Researcher: The target is UPF0102 protein KDF58_08160 from Alphaproteobacteria: MAKQSKKKAYKLGHYAEFFATLILRLKGYSIVARRYKTKVGEIDIIARKGALTIFCEVKARDDYSKAAYSLSQKQINRINRAAEYYMAHLKSGPDHNNFENNLYRCDMILIIPWRWPVHIKNAW

The starting antibody Fv, numbered sequentially along each chain, is: VH: QVQLKESGPGLVAPSQSLSITCTVSGFPAIIAFINWVRQPPEKGLEWLGMINMFGRTLYNSALKSRLSITKDNSKSQVFLKMNSLQTDDTARYYCAMITPPDALDYWGQGTLVTVSA VL: NIMMTQSPSSLAVSAGEKVTMSCKSSQSVFLSELNQNALAWYQQKPGQSPKLLIYWASNRYSGVPDRFTGSGSGTDFTLTINSVQTEDLAVYYCHQSYGPHTFGGGTKLEIK

Co-folded model of the target and the binder:
């Protein structure tokens, strides 16, 4: 029972990341990376809109009444470490000088099957 | 500009099936939450069901055995099928969409369906 | 299923008067995870499709005049029109999305 619920939650979370990218694109974000993995953590989605870069966690629930967007401190630390890794290893682009003027934000997209997804800005 | 437009048969004989198409424009159908609502003449609104971004459906329990909602994202269309129509299924049928903040903020004009022998 | 009961079923008032109408759900529609009530109000003018007025019990939808105010929580909700205008002639419906959606029976507002 617990293993099948865990597998179902994983599968729903995988599809939810795809739909989260569509929602972000609708809002005018470009997707920089998906499943950005480092030795210190992982970020579900990195996206950009103008000078703003967001590090986005996607949470999905298949329970109609069990929506939650809380992150444990352990999860927050892992995401923050991966974000710091990304920023430290950001390669120069054509507009190298714009790097230091970039704004950064940590967001969450909560996917609930029967409700419009919730985009929580500054979620941590 | 978000628009929803229903297209249906108008007149249907009893015991037959109803098929209505909702065409979505100005919004990506793949992520749209389309709901079907009907209104019999001089009566209130009755929710029939919805289809979410994953293609999963939720139905009014009293009507569930007669309802099927499907979609074709490539055509930006959502379909309502209702079986075994009777005269009390005569109503204006609406499609309506949920966007933030989780309320039915876009409605079609509705299509009148009359069930008559 | 959550039953939504609206009262009164109809009323008539003069322009400029204050109108209050009630919506009661058979169980709470409060979403504790979101700290919001899954309740909305719709206006349907004669011959038109419904239009969203209020979402999450108390928030006015874009373009809705200030005279429309939603209040309440849990199971008891109220729509108030502070100074009724002639164009407010309509049927008003409450709607819950906590469970499978349901509408109230409507309150018909007439202007004398």
């Amino acid at each position: 029972m617990a293993k099948q619920s865990k597998k179902k939650a994983y599968k729903l979370g995988h599809y939810a990341e795809f739909f989260a990218t569509l929602i972000l694109r609708l809002k005018g974000y470009s997707i920089v990376a998906r499943r950005y993995k480092t030795k210190v953590g992982e970020i579900d989605i990195i996206a950009r809109k103008g000078a703003l870069t967001i590090f986005c966690e996607v949470k999905a629930r298949d329970d109609y009444s069990k929506a939650a967007y809380s992150l444990s401190q352990k999860q927050i630390n892992r995401i923050n470490r991966a974000a710091e890794y990304y920023m430290a290893h950001l390669k120069s682009g054509p507009d190298h000088n714009n790097f230091e003027n970039n704004l950064y934000r940590c967001d969450m997209i909560l996917i609930i099957p029967w409700r419009w997804p919730v985009h929580i800005k500054n979620a941590w | 500009q978000v628009q929803l437009k229903e297209s249906g048969p108008g007149l249907v004989a009893p015991s037959q099936s109803l098929s209505i198409t909702c065409t979505v424009s100005g919004f990506p159908a793949i992520i749209a939450f389309i709901n079907w609502v009907r209104q019999p003449p001089e009566k209130g609104l009755e929710w029939l069901g919805m289809i979410n971004m994953f293609g999963r459906t939720l139905y009014n329990s009293a009507l569930k055995s007669r309802l099927s909602i499907t979609k074709d994202n490539s055509k930006s269309q959502v379909f309502l099928k209702m079986n075994s129509l009777q005269t009390d299924d005569t109503a204006r049928y609406y499609c309506a969409m949920i966007t933030p903040p989780d309320a039915l903020d876009y409605w079609g004009q509705g299509t009148l369906v009359t069930v008559s022998a | 299923n959550i039953m939504m009961t609206q009262s009164p079923s109809s009323l008539a008032v003069s322009a400029g008067e204050k109108v209050t109408m009630s919506c009661k759900s058979s169980q709470s529609v409060f979403l504790s995870e979101l700290n919001q009530n899954a309740l909305a109000w719709y206006q349907q003018k004669p011959g038109q499709s419904p239009k969203l007025l209020i979402y999450w019990a108390s928030n006015r939808y874009s373009g809705v005049p200030d005279r429309f105010t939603g209040s309440g929580s849990g199971t008891d909700f109220t729509l108030t029109i502070n100074s009724v205008q002639t164009e407010d002639l309509a049927v008003y419906y409450c709607h819950q999305s906590y469970g499978p959606h349901t509408f109230g029976g409507g309150t018909k507002l007439e202007i004398k």

Modeller: The structures and binding effects, however plausible, are computed rather than measured.

Researcher: Heavy Ile31 rests against target Phe19, Leu22 and Trp116, light Glu33 grazes target Ser65, Lys66 and Tyr69, and the light Ser97 backbone hydrogen-bonds to target Arg115. Might heavy I31V with light E33N/S97R bind more poorly?

Modeller: Yes, poorer binding is expected, and no reliable pose emerges. Valine may lose hydrophobic contact, and arginine may repel target Arg115, but their effects cannot be separated.

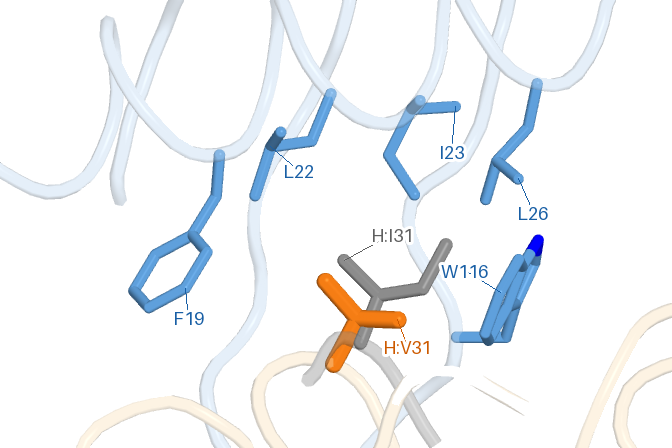
Heavy I31V near target Phe19, Leu22 and Trp116, with the old side chain gray, the new one orange and target residues blue. These views use one predicted model apiece and draw its polar contacts as dashes; the text counts only contacts that most of the models share.

Researcher: Light Gly99 has no lasting contact with the target. Does light G99T favour or disfavour binding?

Modeller: Neither, by prediction. Threonine also finds no steady partner, which probably explains the similar result. The starting design remains the running best.

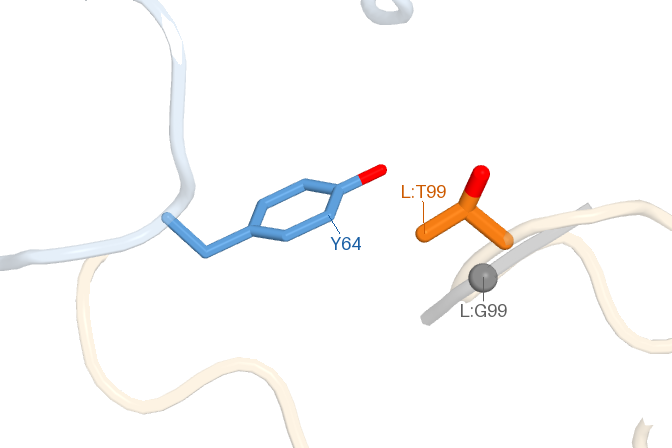
Light G99T with target Tyr64.

Researcher: Heavy Phe54 sits among target Leu12, Tyr15, Ala16, Phe19 and Ile111. Heavy Ile98 brushes target Trp116, and the light Tyr98 backbone hydrogen-bonds to target Arg115. What would you expect from heavy F54N/I98D with light Y98F?

Modeller: Expect weaker binding, likely. The variant has no dependable pose. Polar asparagine seems a poor replacement for a ring in that hydrophobic patch, though the other substitutions may contribute.

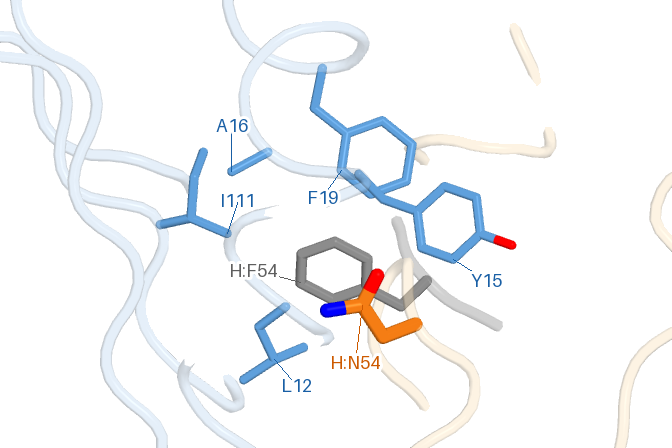
Heavy F54N with target Leu12, Tyr15, Ala16, Phe19 and Ile111.

Researcher: Heavy Arg56 lies against target Trp114, while light Glu33 only skims the target around Lys66. Should heavy R56Y with light E33L keep, gain or lose binding?

Modeller: It is likely to gain binding, and becomes the running best. Light Leu33 packs against target Tyr64, Lys66, Tyr69, Leu110 and Ile112, and heavy Tyr56 against target Lys8 and Trp114. Light Ser97 gains a hydrogen bond to target Arg115, while light Tyr98 and heavy Asn52 lose theirs to the target. Leucine covering a largely nonpolar patch is a plausible cause, although it is not isolated.

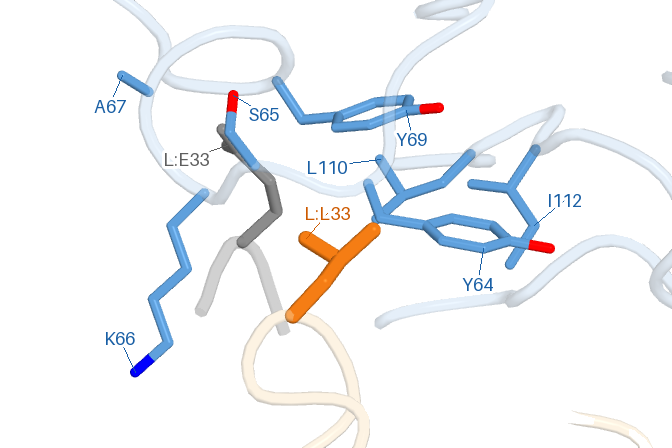
Light E33L with target Tyr64, Lys66, Tyr69, Leu110 and Ile112.

Researcher: Heavy Phe33 spans the target loop from Trp114 to Pro117, and heavy Pro100 meets target Trp116. Is binding diminished in heavy F33S/P100A?

Modeller: Yes, predicted binding is greatly diminished, with no trustworthy pose. Both side chains shrink, probably leaving that loop poorly supported.

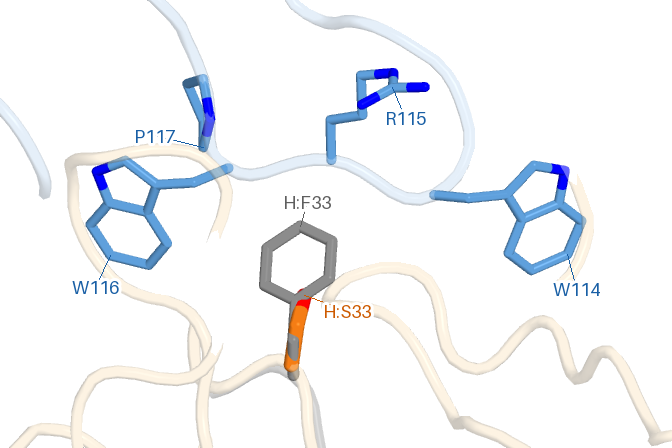
Heavy F33S beside target Trp114 through Pro117.

Researcher: Heavy Ile31 now touches target Phe19, Leu22, Leu26 and Trp116. Does heavy I31L retain less affinity than the running best?

Modeller: No, its predicted affinity is about the same, so isoleucine stays. Leucine trades target Leu26 for Ile23, and heavy Phe33 loses target Pro117. A similarly sized aliphatic side chain apparently serves this helix about equally well.

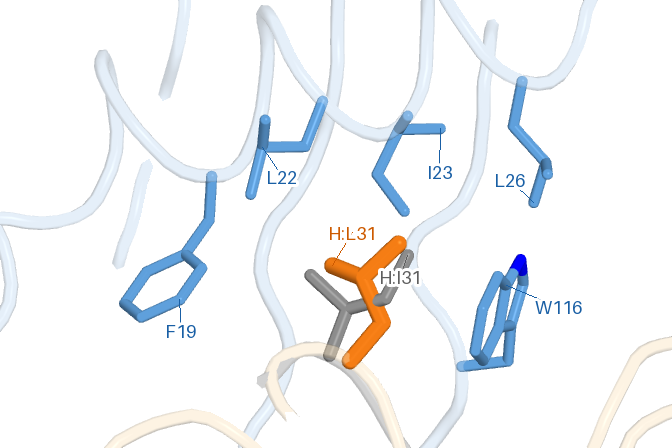
Heavy I31L with target Phe19, Leu22, Ile23, Leu26 and Trp116.

Researcher: Heavy Asp102 forms a salt bridge with target Arg115 and a hydrogen bond to the target Trp116 backbone. Heavy Phe33 lines that loop, and light Leu33 covers the target's Tyr64 patch. Might heavy F33G/D102N with light L33E bind more poorly?

Modeller: Yes, far poorer binding is expected, and the pose is unresolved. Removing a ring, a charge pair and a hydrophobic contact together offers several possible causes.

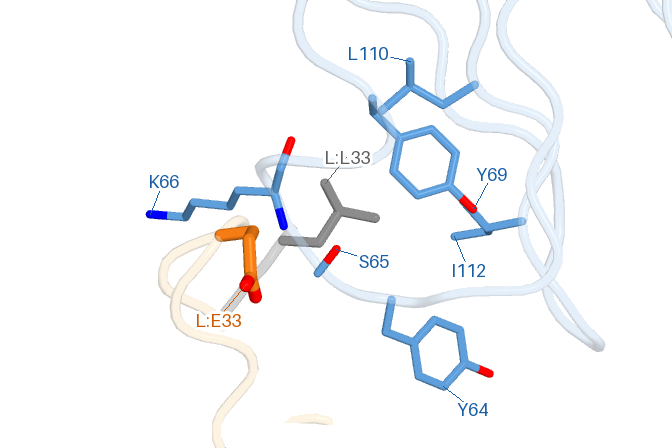
Light L33E, laid onto the earlier design's pose, with target Tyr64, Lys66, Tyr69 and Ile112.

Researcher: Heavy Phe54 occupies the patch around target Tyr15, and heavy Thr99 just reaches target Trp116. Comment on whether heavy F54M/T99V favours binding.

Modeller: It disfavours binding in the prediction. Heavy Met54 keeps target Tyr15 and Phe19 and adds Phe18, but gives up Leu12, Ala16 and Ile111. Heavy Val99 remains peripheral, and contacts along the target's tryptophan loop rearrange. Flexible methionine may fill the patch less well than a flat ring.

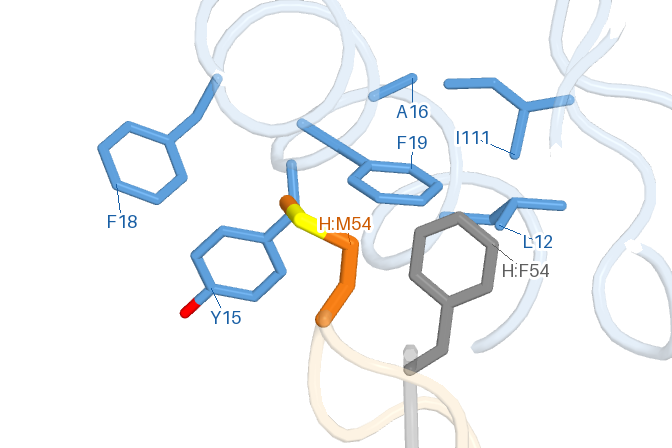
Heavy F54M with target Leu12, Tyr15, Phe18, Phe19 and Ile111.

Researcher: Heavy Met53 bridges target Phe19 and Pro117. What would you expect from heavy M53Y?

Modeller: Expect weaker binding, probably. Tyrosine makes no stable contact, heavy Phe54 loses target Ala16 and Ile111, and heavy Phe33 loses target Pro117. This lone substitution suggests that a bulky ring fits badly between helix and loop, unsettling its neighbours.

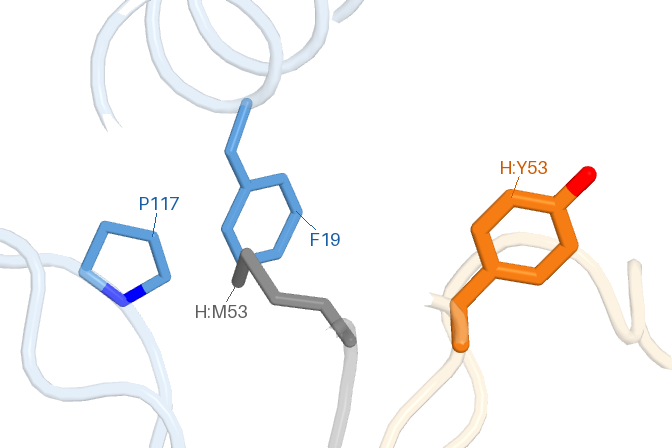
Heavy M53Y with target Phe19 and Pro117.

Researcher: Heavy Phe33 and Asp102 hold the loop around target Arg115, while heavy Thr57 grazes target Trp114. Is heavy F33V/T57R/D102E expected to keep, gain or lose binding?

Modeller: It is likely to lose a great deal, and no convincing pose appears. Valine offers less surface, and glutamate's extra length may misplace the conserved charge. The added arginine could matter too.

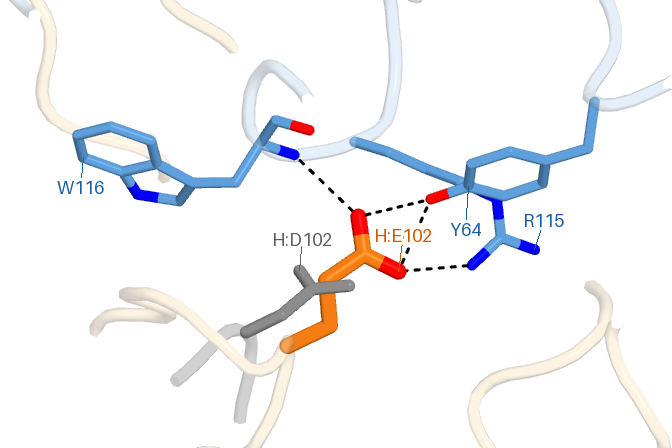
Heavy D102E with target Tyr64, Arg115 and Trp116.

Researcher: Heavy Phe54 presses against the target's Tyr15 helix, and light Ser32 lightly touches target Lys66. Is binding diminished by heavy F54G with light S32D?

Modeller: Yes, modelled binding falls sharply, leaving no reliable pose. Glycine presumably leaves the hydrophobic patch empty. Every variant replacing heavy Phe54 so far fares worse, though each carries other substitutions.

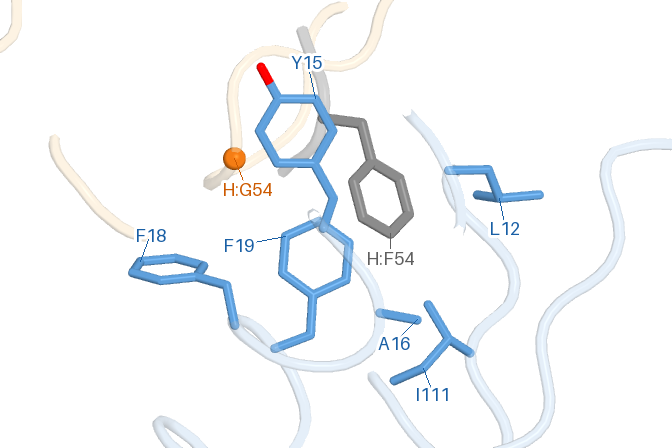
Heavy F54G with target Leu12, Tyr15, Ala16, Phe19 and Ile111.

Researcher: Heavy Pro100, in CDR-H3, leans on target Trp116. Does heavy P100D retain less affinity than the running best?

Modeller: No, it is predicted to hold far more, and becomes the running best. Aspartate still meets target Trp116, while light Leu31 loses target Tyr64, so the contacts do not explain the gain. A freer backbone or extra negative charge near target Arg115 might help.

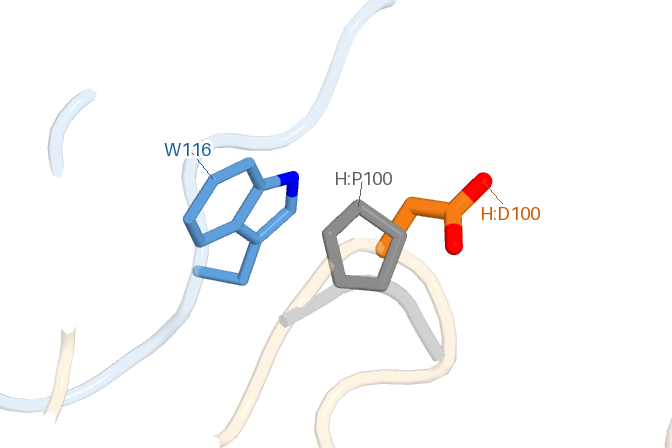
Heavy P100D with target Trp116.

Researcher: Heavy Phe33 covers target Trp114 through Pro117, heavy Thr99 skims target Trp116, and light Leu33 contacts target Tyr64, Lys66, Tyr69 and Ile112. Might heavy F33Y/T99I with light L33E bind more poorly?

Modeller: Yes, much poorer binding is expected. Heavy Tyr33 hydrogen-bonds to the target Arg115 backbone but loses Pro117, and heavy Ile99 packs against target Trp116. Light Glu33 keeps only target Tyr64, and light Ser97 loses a hydrogen bond to target Arg115. The lost hydrophobic packing may outweigh the new contacts.

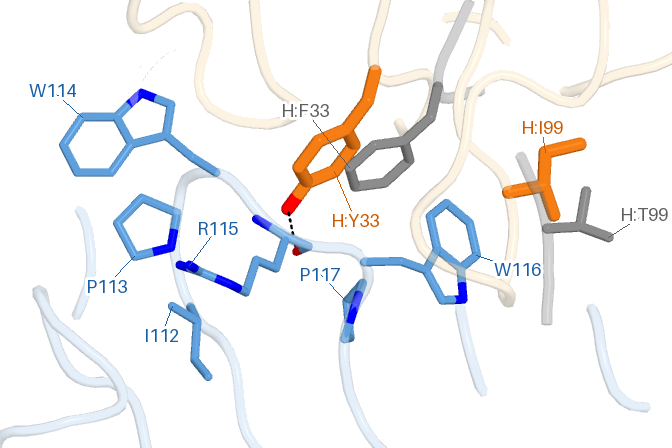
Heavy F33Y/T99I with target Ile112 through Pro117.

Researcher: Heavy Ile31 meets target Phe19, Leu22 and Leu26. Light Ser32 brushes target Lys66, and light Leu34 rests on target Ile112 and Val118. Does heavy I31W with light S32D/L34D favour or disfavour binding?

Modeller: It strongly disfavours predicted binding, and the pose shifts. Heavy Trp31 exchanges target Phe19 for Ile23, while heavy Phe27 and Pro28 lose target Leu26. Light Asp32 grazes target Tyr64, and light Asp34 hydrogen-bonds to it and forms a salt bridge with target Arg115. Tryptophan may crowd the helix, and the new polar bonds apparently cannot repay the lost packing.

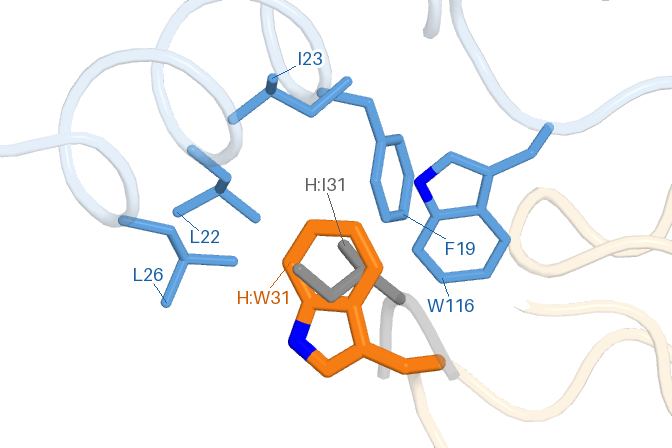
Heavy I31W with target Phe19, Leu22, Ile23 and Leu26.

Researcher: Heavy Pro28 touches target Leu26, heavy Phe33 spans target Trp114 through Pro117, and heavy Tyr56 now scarcely reaches target Trp114. What would you expect from heavy P28W/F33M/Y56R?

Modeller: Expect stronger binding, probably, and this becomes the running best. Heavy Trp28 covers target Leu22, Arg25 and Leu26. Heavy Met33 keeps target Trp114, Arg115 and Trp116, so a ring appears unnecessary there. The restored heavy Arg56 lies against target Trp114 and forms a salt bridge with target Asp62. Broader helix coverage and that charge pair may both help.

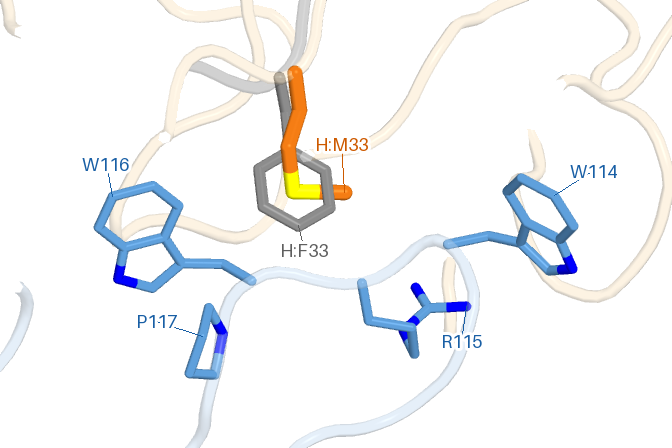
Heavy F33M with target Trp114, Arg115, Trp116 and Pro117.

Researcher: Heavy Ile31 contacts target Phe19, Leu22 and Leu26, heavy Met53 target Phe19 and Pro117, and heavy Leu58 target Trp114. Should heavy I31Y/M53L/L58I keep, gain or lose binding?

Modeller: It is predicted to lose binding. Heavy Tyr31 meets target Phe18 and Leu22, heavy Leu53 keeps only target Phe19, and heavy Ile58 stays on target Trp114. Heavy Phe27, Trp28 and Ile30 all shed contacts, suggesting again that a ring at heavy position 31 disturbs CDR-H1.

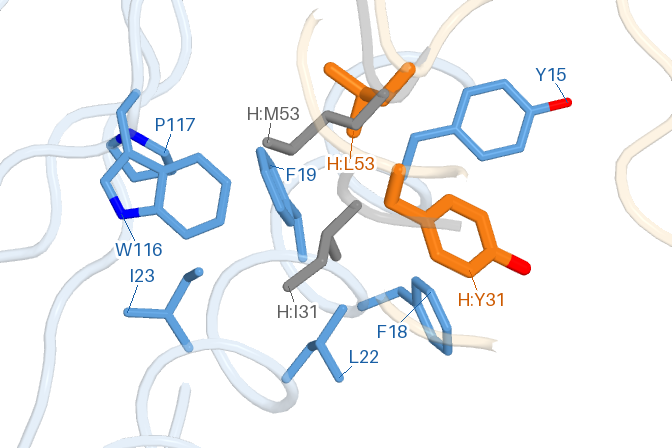
Heavy I31Y/M53L with target Phe18, Phe19, Leu22 and Pro117.

Researcher: Heavy Met33 lies along target Trp114 through Trp116, and heavy Asp100 touches target Trp116. Is binding diminished in heavy M33G/D100F?

Modeller: Yes, computed binding is severely diminished, with no credible pose. Glycine probably leaves a gap beside the loop, while phenylalanine replaces an aspartate that is favourable on its own.

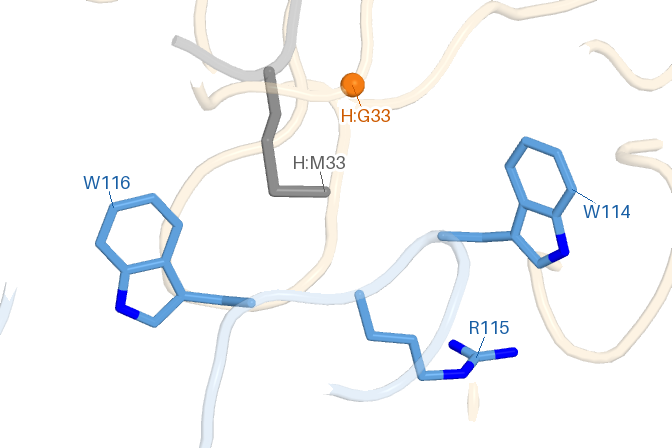
Heavy M33G with target Trp114, Arg115 and Trp116.

Researcher: Which design is best overall?

Modeller: It carries heavy P28W/F33M/P100D and light E33L, with heavy position 56 back to arginine. Its interface is confidently modelled, and its predicted binding is far better than the starting design's: VH: QVQLKESGPGLVAPSQSLSITCTVSGFWAIIAMINWVRQPPEKGLEWLGMINMFGRTLYNSALKSRLSITKDNSKSQVFLKMNSLQTDDTARYYCAMITDPDALDYWGQGTLVTVSA VL: NIMMTQSPSSLAVSAGEKVTMSCKSSQSVFLSLLNQNALAWYQQKPGQSPKLLIYWASNRYSGVPDRFTGSGSGTDFTLTINSVQTEDLAVYYCHQSYGPHTFGGGTKLEIK

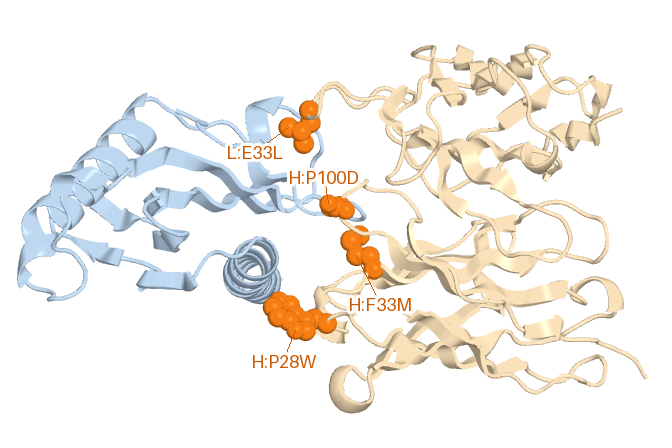
The final complex, with the target pale blue, the binder pale orange and side chains that differ from the start as orange spheres.

Researcher: What does this target want from a binder?

Modeller: The predictions favour hydrophobic cover for the target helix from Leu12 to Leu26. On the heavy chain, that means phenylalanine at 54, methionine at 53, isoleucine or leucine at 31, and possibly tryptophan at 28. Light Leu33 appears to suit the patch around target Tyr69 and Ile112.

Along target Trp114 through Trp116, they favour a sizeable nonpolar residue, methionine or phenylalanine, at heavy position 33, and aspartate at heavy position 100, the only gain traced to a single substitution. They also favour keeping heavy Asp102 and light Ser97 as partners for target Arg115, while heavy Arg56 can pair with target Asp62.

They disfavour tyrosine at heavy position 53. Less certainly, because the substitutions come in combinations, they disfavour small residues at heavy position 33, rings at heavy position 31, loss of heavy Phe54, and acidic replacements for light Leu33 or Leu34.